# An antibody Fv against a Campylobacter colicin immunity domain

The target is a colicin immunity domain-containing protein from Campylobacter, possibly a single domain of it. Its site is largely helical, mixing aromatic and acidic side chains beside a short loop. All structures and binding effects described here are computed, not measured.

Target sequence: MMILLNTINGSSFVIYNNFLTLMKDFANDKIDASTYQTQFFKLLHKNDGFFNNYYDVMQSLFYDVEEYCPIKELRNAGEIDEIALKNSTINTLNQIKP

Starting binder: VH: QVQLVQSGAEMKKPGSSVKVSCKASGGSINTRMTDWVRQAPGQGLEWMGGILPKFDFEKYAEKFQGRLTITADRATNTAYMELSSLRFEDTAIYYCARKSLDRPPRYVFAYWGQGTLVTVSS VL: DIVMTQSPLSLPVTPGEPASISCRSNQSLLGSKGNNLLNWYLQRPGQSPQVLIYFASNRIPGVPDRFSGSGSGTDFTLKISRVEAEDVGVYYCMQTKQWTPTFGPGTKVDIK

A model of the two together, with the target as the first chain:
Amino acid sequence: MMILLNTINGSSFVIYNNFLTLMKDFANDKIDASTYQTQFFKLLHKNDGFFNNYYDVMQSLFYDVEEYCPIKELRNAGEIDEIALKNSTINTLNQIKP
Amino acid sequence: QVQLVQSGAEMKKPGSSVKVSCKASGGSINTRMTDWVRQAPGQGLEWMGGILPKFDFEKYAEKFQGRLTITADRATNTAYMELSSLRFEDTAIYYCARKSLDRPPRYVFAYWGQGTLVTVSS
Amino acid sequence: DIVMTQSPLSLPVTPGEPASISCRSNQSLLGSKGNNLLNWYLQRPGQSPQVLIYFASNRIPGVPDRFSGSGSGTDFTLKISRVEAEDVGVYYCMQTKQWTPTFGPGTKVDIK
Repeated sequence: MMILLNTINGSSFVIYNNFLTLMKDFANDKIDASTYQTQFFKLLHKNDGFFNNYYDVMQSLFYDVEEYCPIKELRNAGEIDEIALKNSTINTLNQIKP
Repeated sequence: QVQLVQSGAEMKKPGSSVKVSCKASGGSINTRMTDWVRQAPGQGLEWMGGILPKFDFEKYAEKFQGRLTITADRATNTAYMELSSLRFEDTAIYYCARKSLDRPPRYVFAYWGQGTLVTVSS
Repeated sequence: DIVMTQSPLSLPVTPGEPASISCRSNQSLLGSKGNNLLNWYLQRPGQSPQVLIYFASNRIPGVPDRFSGSGSGTDFTLKISRVEAEDVGVYYCMQTKQWTPTFGPGTKVDIK
């Protein structure tokens, strides 16, 4: 959170420390789906506390992020595009509300 | 049709390490989690961890942190687990498993390797 | 954290008769999307586990309809309406409400 909030809002070189910030930035088109996908797993590998606390909501999103394929011609059955991933992310954000 | 084929049985001494392979066919190891589950003699199933190679992501059960390393070789479509500092209670059948690609039921382990018996004895 | 229990741990059966296996968790397995995040597996002697039931009550395609799952929250049941010889093995429930899945201790179904 702290470094990402301070240095990189809207930058193509982005480091995330907070899942809500990452998800909101993607939902608001501040980062593209490929960046979102890469940063999602980097953040999860670094600190899984938020994910574990909200697992029953985040579980579906995890699989949607895993299933994202940017190139239509390489997309297997069950893989999804950026629109579906954004909808999944927005839906997940709505379920996490305080 | 995903198929998972594991390496053969191992006899090991306490304090040593074992590395078990899990070769996938009919699906890429790179883009989906491959998990490891073990079963001690007369005991139930125990999840150990998993790997998602495309994003250099690994997850381990807390019990195995520090002793278990899960890796993958994208070129050979093979996942590996290595368990170090072996003890007698690590004697078990070790399975690799993958969840279904279809929806539903994407939350179940639909594909299992045949299992690898690791025996730890003096 | 989520502890799964099963009863009975051993279930001798006569072929053609029904069998019933109970699974209980110490926390609700009801997910935020309304599904019970509990699955059933069968491990036949000398074989790898195979999934039978997902989300408490849904049969995997190809699983015979003599297998049925029911329950909600913390209490779940797997029933076999008429046991056949091929049904011998150990039945495990597994929760997926938490990221680290946990299995029940297993119920060994055996022919009398």

Binder residues are marked HC (heavy chain) or LC (light chain) and numbered sequentially along each chain; unmarked residues are the target's. Each trial builds on the current lead, initially the starting binder.

## Trial 1: HC p.Arg32Val + LC p.Ser32Ala

HC Arg32 in CDR-H1 forms salt bridges with Glu66 and Glu67, and LC Ser32 in CDR-L1 hydrogen-bonds to Gln95. In predicted binding, the pair makes the binder inferior to the current lead. No reliable pose emerges. Neither replacement offers a polar group, so either loss could matter.

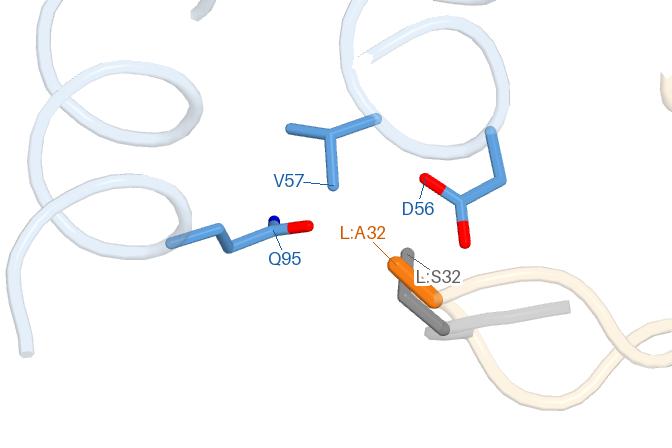
LC p.Ser32Ala near Asp56, Val57 and Gln95, with the old side chain gray, the new one orange and target residues blue. These views use one predicted model apiece and draw its polar contacts as dashes; the text follows the consensus of the predictions, so the two can differ.

## Trial 2: HC p.Lys59Leu

HC Lys59 in CDR-H2 pairs with Asp48. The computed binding verdict is unfavorable, and the binder's placement becomes uncertain. Leucine probably leaves that carboxylate without its countercharge.

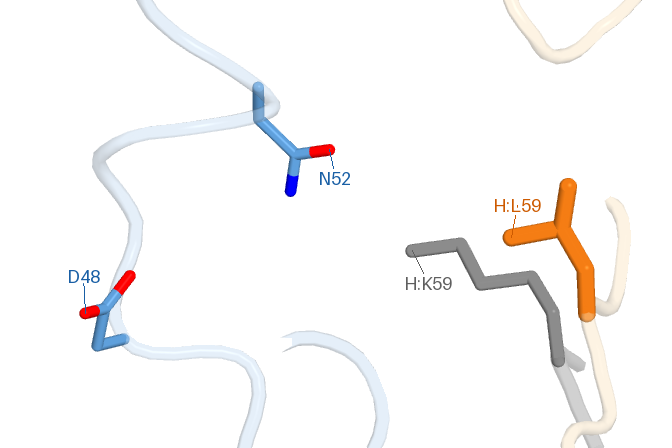
HC p.Lys59Leu with Asp48 and Asn52.

## Trial 3: HC p.Glu58Pro + HC p.Val108Thr + LC p.Ser32Thr + LC p.Lys33Asn

HC Glu58 hydrogen-bonds to His45, LC Ser32 to Gln95 and LC Lys33 to Ser60; HC Val108 has no lasting contact. Predicted affinity stays about level, and the lead is unchanged.

LC Thr32 bonds to Asp56 and rests against Val57, while LC Asn33 takes over Gln95. Neither new HC residue engages the target, and HC Lys99 loses Tyr63. Gains and losses may cancel.

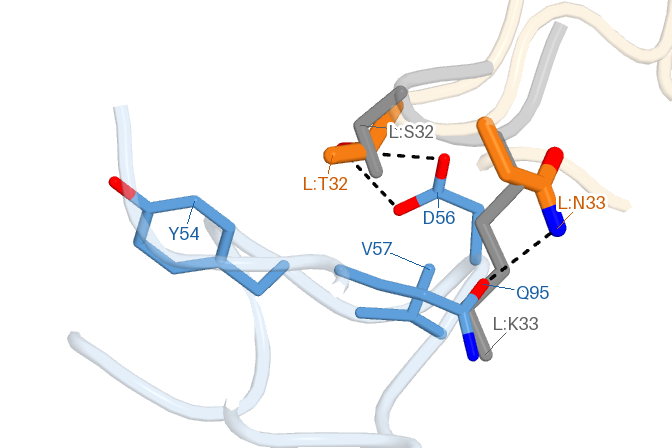
LC p.Ser32Thr + LC p.Lys33Asn near Asp56, Val57 and Gln95, with the old binder laid onto the new pose.

## Trial 4: HC p.Leu52Ile + HC p.Arg106Tyr

HC Leu52 in CDR-H2 lies against Phe41 and Glu66. HC Arg106 in CDR-H3 contacts Tyr63 and pairs with Asp64 and Glu67. The model suggests higher affinity than before, and this variant becomes the current lead.

HC Ile52 additionally reaches Phe62, whereas HC Tyr106 makes no steady contact and LC Ser32 releases Gln95. Isoleucine's branching may suit the aromatic patch, although neither mutation is tested alone.

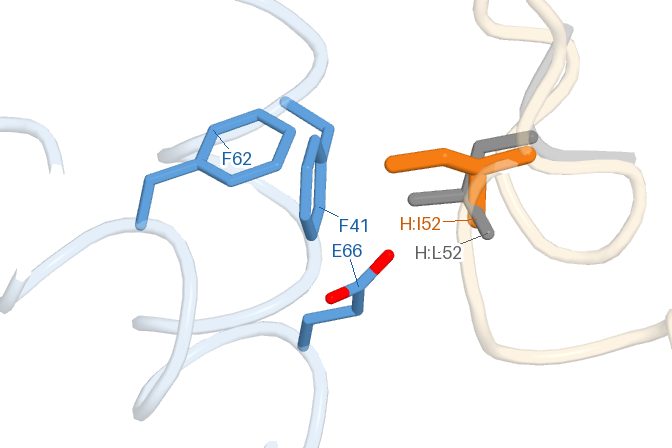
HC p.Leu52Ile with Phe41, Phe62 and Glu66.

## Trial 5: HC p.Lys99Arg

In the current lead, HC Lys99 in CDR-H3 only grazes Tyr55. For target binding, the mutation is predicted to make the binder far inferior. Without a trustworthy pose the cause is unclear; the larger guanidinium group may not fit these particular surroundings.

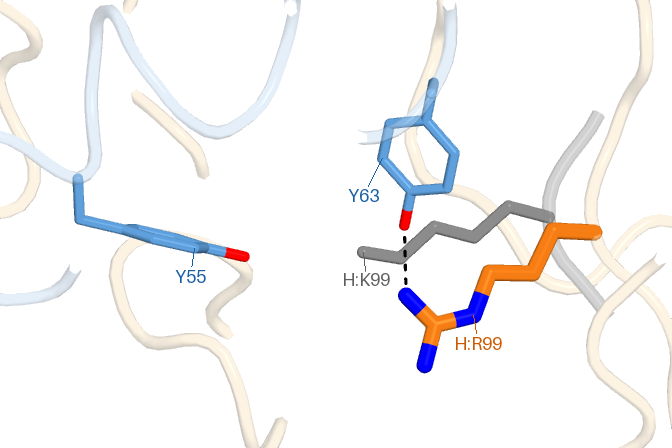
HC p.Lys99Arg with Tyr55 and Tyr63.

## Trial 6: HC p.Asp102Val + HC p.Tyr107Asn + LC p.Leu37Thr + LC p.Trp99Thr

LC Trp99 in CDR-L3 covers Leu44, Phe51 and Tyr55, and HC Tyr107 leans on Gln59. LC Leu37 brushes Asp56 and Gln59; HC Asp102 has no stable partner. The predicted verdict is strongly unfavorable, with no dependable pose. Replacing large rings with small polar groups plausibly strips away packing, but no single mutation can be blamed.

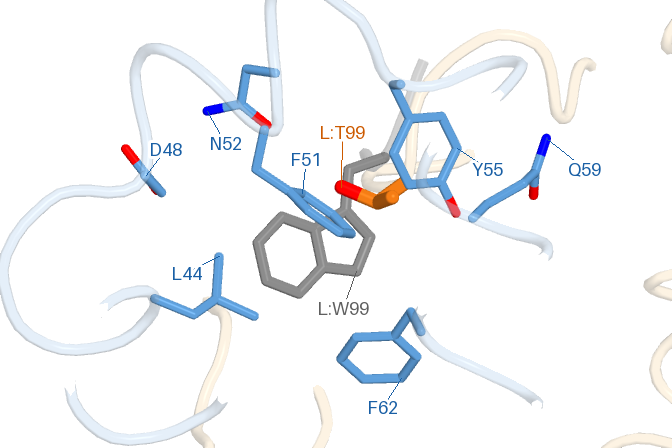
LC p.Trp99Thr near Leu44, Phe51, Tyr55 and Phe62, with the variant laid onto the earlier design's pose.

## Trial 7: HC p.Arg32Lys + HC p.Leu101Phe + HC p.Arg103Gly + HC p.Pro105Val

HC Arg32 pairs with Glu66 and Glu67, and HC Arg103 with Asp64. HC Pro105 sits against Tyr63, while HC Leu101 skims Glu67 and Ala77. Computed affinity falls sharply, and the complex is poorly defined. Glycine removes a charge facing the acidic patch, though altered CDR-H3 shape or lysine's different geometry could also contribute.

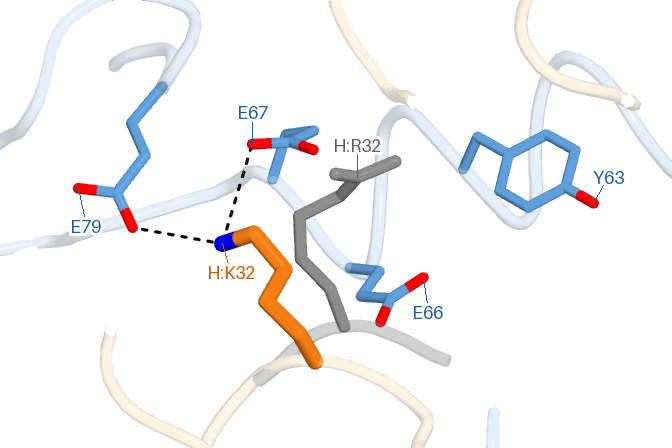
HC p.Arg32Lys with Tyr63, Glu66, Glu67 and Glu79.

## Trial 8: HC p.Thr31Asn + HC p.Met33Tyr + HC p.Phe57Thr + HC p.Ser100Leu

HC Phe57 in CDR-H2 nestles against Phe41, Leu44 and His45, and HC Met33 makes a backbone hydrogen bond to Glu66. HC Thr31 lightly touches Glu66 and Glu79; HC Ser100 makes no regular contact. The model suggests much lower affinity and cannot settle on a pose. Threonine may underfill the hydrophobic patch, or the bulkier replacements may crowd their neighbors.

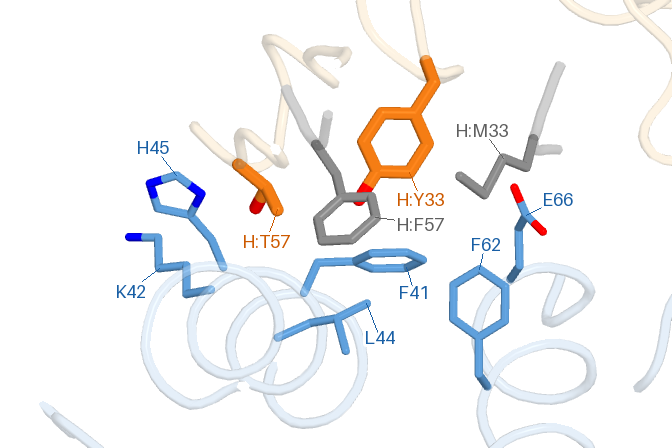
HC p.Phe57Thr + HC p.Met33Tyr with Phe41, Leu44, His45, Phe62 and Glu66.

## Trial 9: HC p.Phe57Met

Here HC Phe57, contacting Phe41, Leu44 and His45, changes alone. In modelled binding, the variant is inferior to the current lead. Methionine retains Phe41 and Leu44 but loses His45, suggesting that a flat ring fills this space better than a flexible hydrophobic chain.

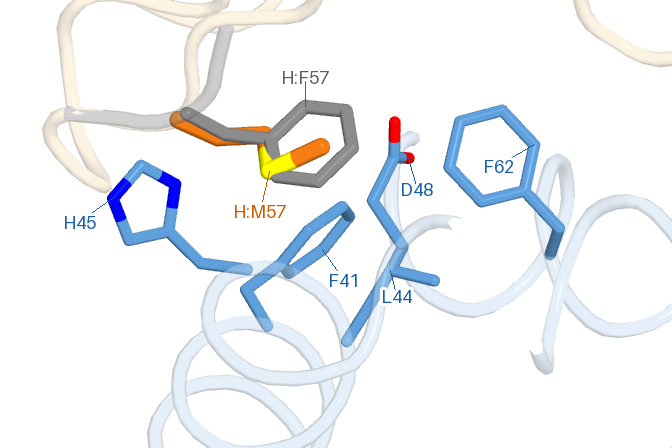
HC p.Phe57Met with Phe41, Leu44, His45 and Phe62.

## Trial 10: HC p.Phe57Leu + HC p.Glu58Gln + HC p.Leu101Gln + LC p.Gly31Arg

Besides HC Phe57 on its hydrophobic patch, these residues make only glancing contacts: HC Glu58 with His45, HC Leu101 with Glu67 and Ala77, and LC Gly31 with Asp56. The computed verdict is strongly unfavorable, and no convincing pose results. Losing the ring is a plausible contributor, as is inserting arginine where glycine stood.

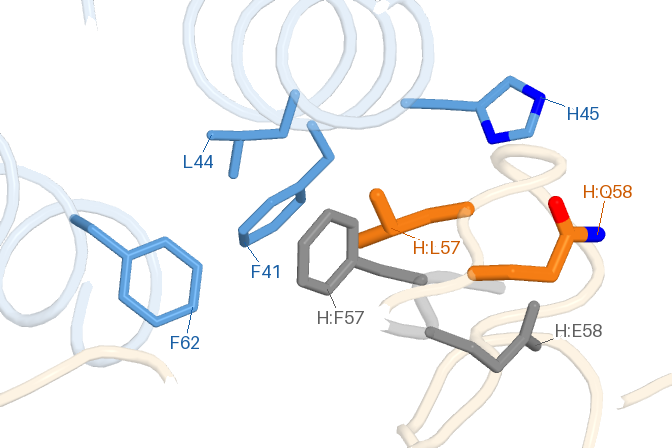
HC p.Phe57Leu + HC p.Glu58Gln with Phe41, Leu44, His45 and Phe62.

## Trial 11: HC p.Ile52Leu + HC p.Pro53Ala + HC p.Glu58Pro + HC p.Tyr106Arg

HC Ile52 contacts Phe41, Phe62 and Glu66, and HC Glu58 grazes His45; HC Pro53 and HC Tyr106 lack steady partners. Predicted affinity falls steeply, leaving the pose unresolved. The mutations undo trial 4 while removing one CDR-H2 proline and adding another, which might distort the loop presenting HC Phe57.

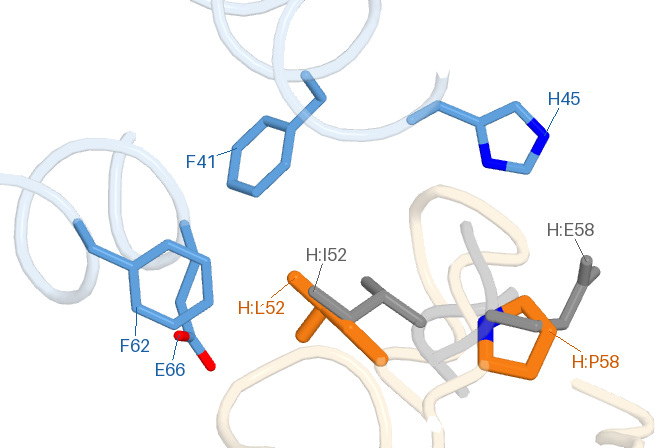
HC p.Ile52Leu + HC p.Glu58Pro with Phe41, His45, Phe62 and Glu66.

## Trial 12: HC p.Phe57Ser + HC p.Arg103Tyr

HC Phe57 meets Phe41, Leu44 and His45, while HC Arg103 pairs with Asp64. The model suggests far lower affinity and offers no credible arrangement. Serine cannot replace the ring's surface, nor tyrosine the charge, so both losses may count.

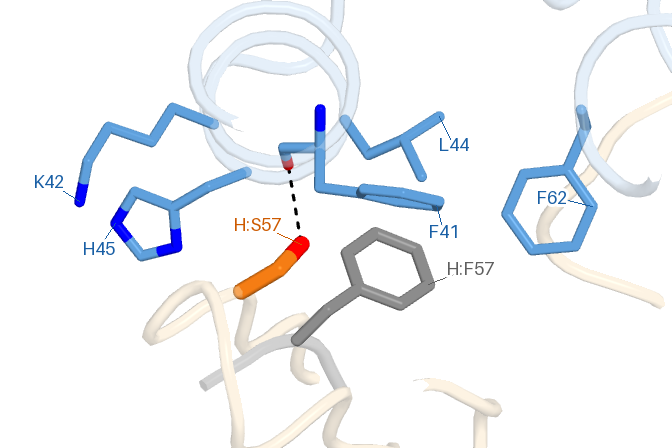
HC p.Phe57Ser with Phe41, Leu44, His45 and Phe62.

## Trial 13: HC p.Lys99Arg + HC p.Tyr106Arg + LC p.Ser32Thr + LC p.Pro101Lys

HC Lys99 brushes Tyr55, and LC Ser32 has a backbone hydrogen bond to Asp56. HC Tyr106 and LC Pro101, in CDR-L3, have no consistent contacts. In predicted binding, the combination makes the binder superior, and it becomes the current lead.

HC Arg99 lies on Tyr63 and pairs with Glu66. HC Arg106 also contacts Tyr63, bonds to Ser60 and pairs with Asp64 and Glu67. LC Thr32 adds hydrogen bonding and packing at Asp56, and LC Lys101 bonds to Tyr55. Elsewhere, HC Phe57 gains Phe62, while HC Arg32 loses its Glu67 salt bridge.

Arginine plausibly suits this surface because it can both lie against a ring and pair with a carboxylate. Yet HC p.Lys99Arg alone fares badly in trial 5, so its effect appears to depend on its companions.

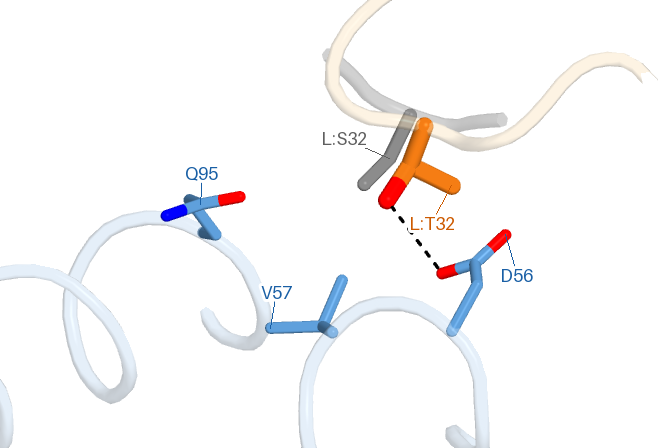
LC p.Ser32Thr with Asp56, Val57 and Gln95.

## Trial 14: HC p.Pro105Ser

HC Pro105 in CDR-H3 now has no persistent target contact. The computed verdict is favorable, and the mutation joins the current lead. Serine makes no steady contact either, but HC Arg103 gains packing against Gly78 and LC Thr96 loses a hydrogen bond to Gln59. The benefit is probably indirect, perhaps from a less constrained loop.

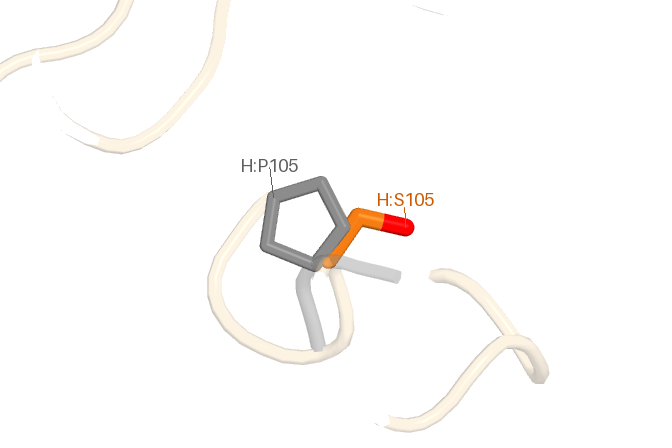
HC p.Pro105Ser, with no target residue close enough to draw.

## Trial 15: HC p.Lys54Arg + HC p.Asp56Asn

In CDR-H2, HC Lys54 has no regular partner and HC Asp56 skims His45. Predicted affinity stays about level, and the current lead is kept. HC Arg54 just reaches Gln37 and HC Asn56 still skims His45, contacts probably too marginal to matter.

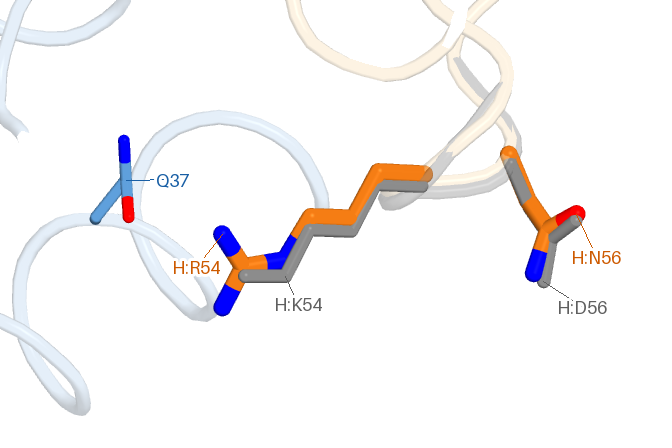
HC p.Lys54Arg + HC p.Asp56Asn with Gln37.

## Trial 16: HC p.Lys54Arg

HC Lys54, without a steady target contact, now changes alone. The model leaves affinity about where it was, so the lead stands. Arginine also finds no lasting partner, consistent with a peripheral position.

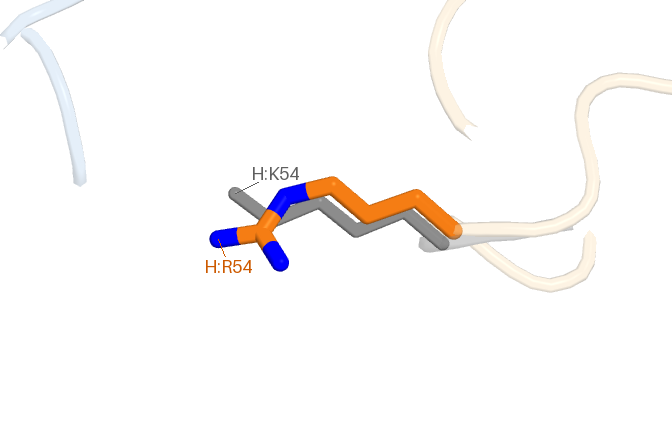
HC p.Lys54Arg, with no target residue near enough to show.

## The resulting design

The best design comes from trial 14 and carries HC p.Leu52Ile + HC p.Lys99Arg + HC p.Pro105Ser + LC p.Ser32Thr + LC p.Pro101Lys, with HC position 106 back at its original arginine. It is predicted to bind far better than the starting binder, with a confidently modelled interface.

Final sequence: VH: QVQLVQSGAEMKKPGSSVKVSCKASGGSINTRMTDWVRQAPGQGLEWMGGIIPKFDFEKYAEKFQGRLTITADRATNTAYMELSSLRFEDTAIYYCARRSLDRPSRYVFAYWGQGTLVTVSS VL: DIVMTQSPLSLPVTPGEPASISCRSNQSLLGTKGNNLLNWYLQRPGQSPQVLIYFASNRIPGVPDRFSGSGSGTDFTLKISRVEAEDVGVYYCMQTKQWTKTFGPGTKVDIK

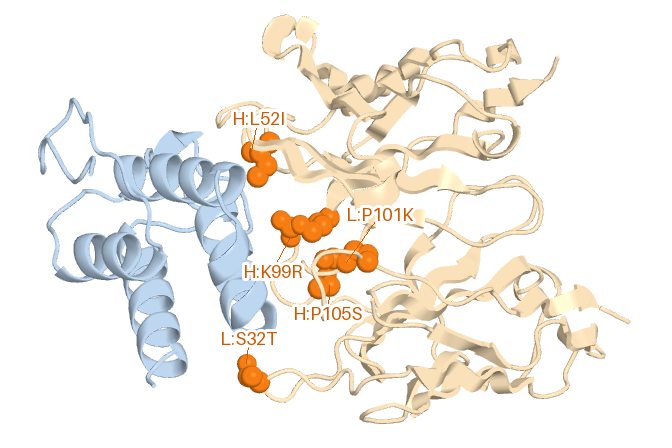
The whole final complex, with the target pale blue, the binder pale orange and side chains that differ from the start as orange spheres.

## What this target wants

The predictions favor broad hydrophobic coverage of the surface around Phe41, Leu44, Phe51, Tyr55 and Phe62. HC Met33, HC Ile52, HC Phe55, HC Phe57 and LC Trp99 supply it, with the clearest evidence for an aromatic ring at HC position 57.

They also favor positive charge opposite the acids: HC Lys59 at Asp48, and arginines at HC positions 32, 99, 103 and 106 facing Asp64, Glu66, Glu67 and Glu79. LC Thr32 and LC Lys101 provide hydrogen bonds to Asp56 and Tyr55, though their support, like that for HC Ile52 and HC Arg99, comes only from combinations. HC position 105 does better with serine than proline in the final setting.

The predictions argue against shrinking the aromatic residues, removing the charge at HC position 59 or 103, and introducing HC Arg99 on its own. Positive charge is not uniformly required, since the lead from trial 4 lacks HC Arg106, and exchanging lysine for arginine at peripheral HC position 54 brings no predicted gain.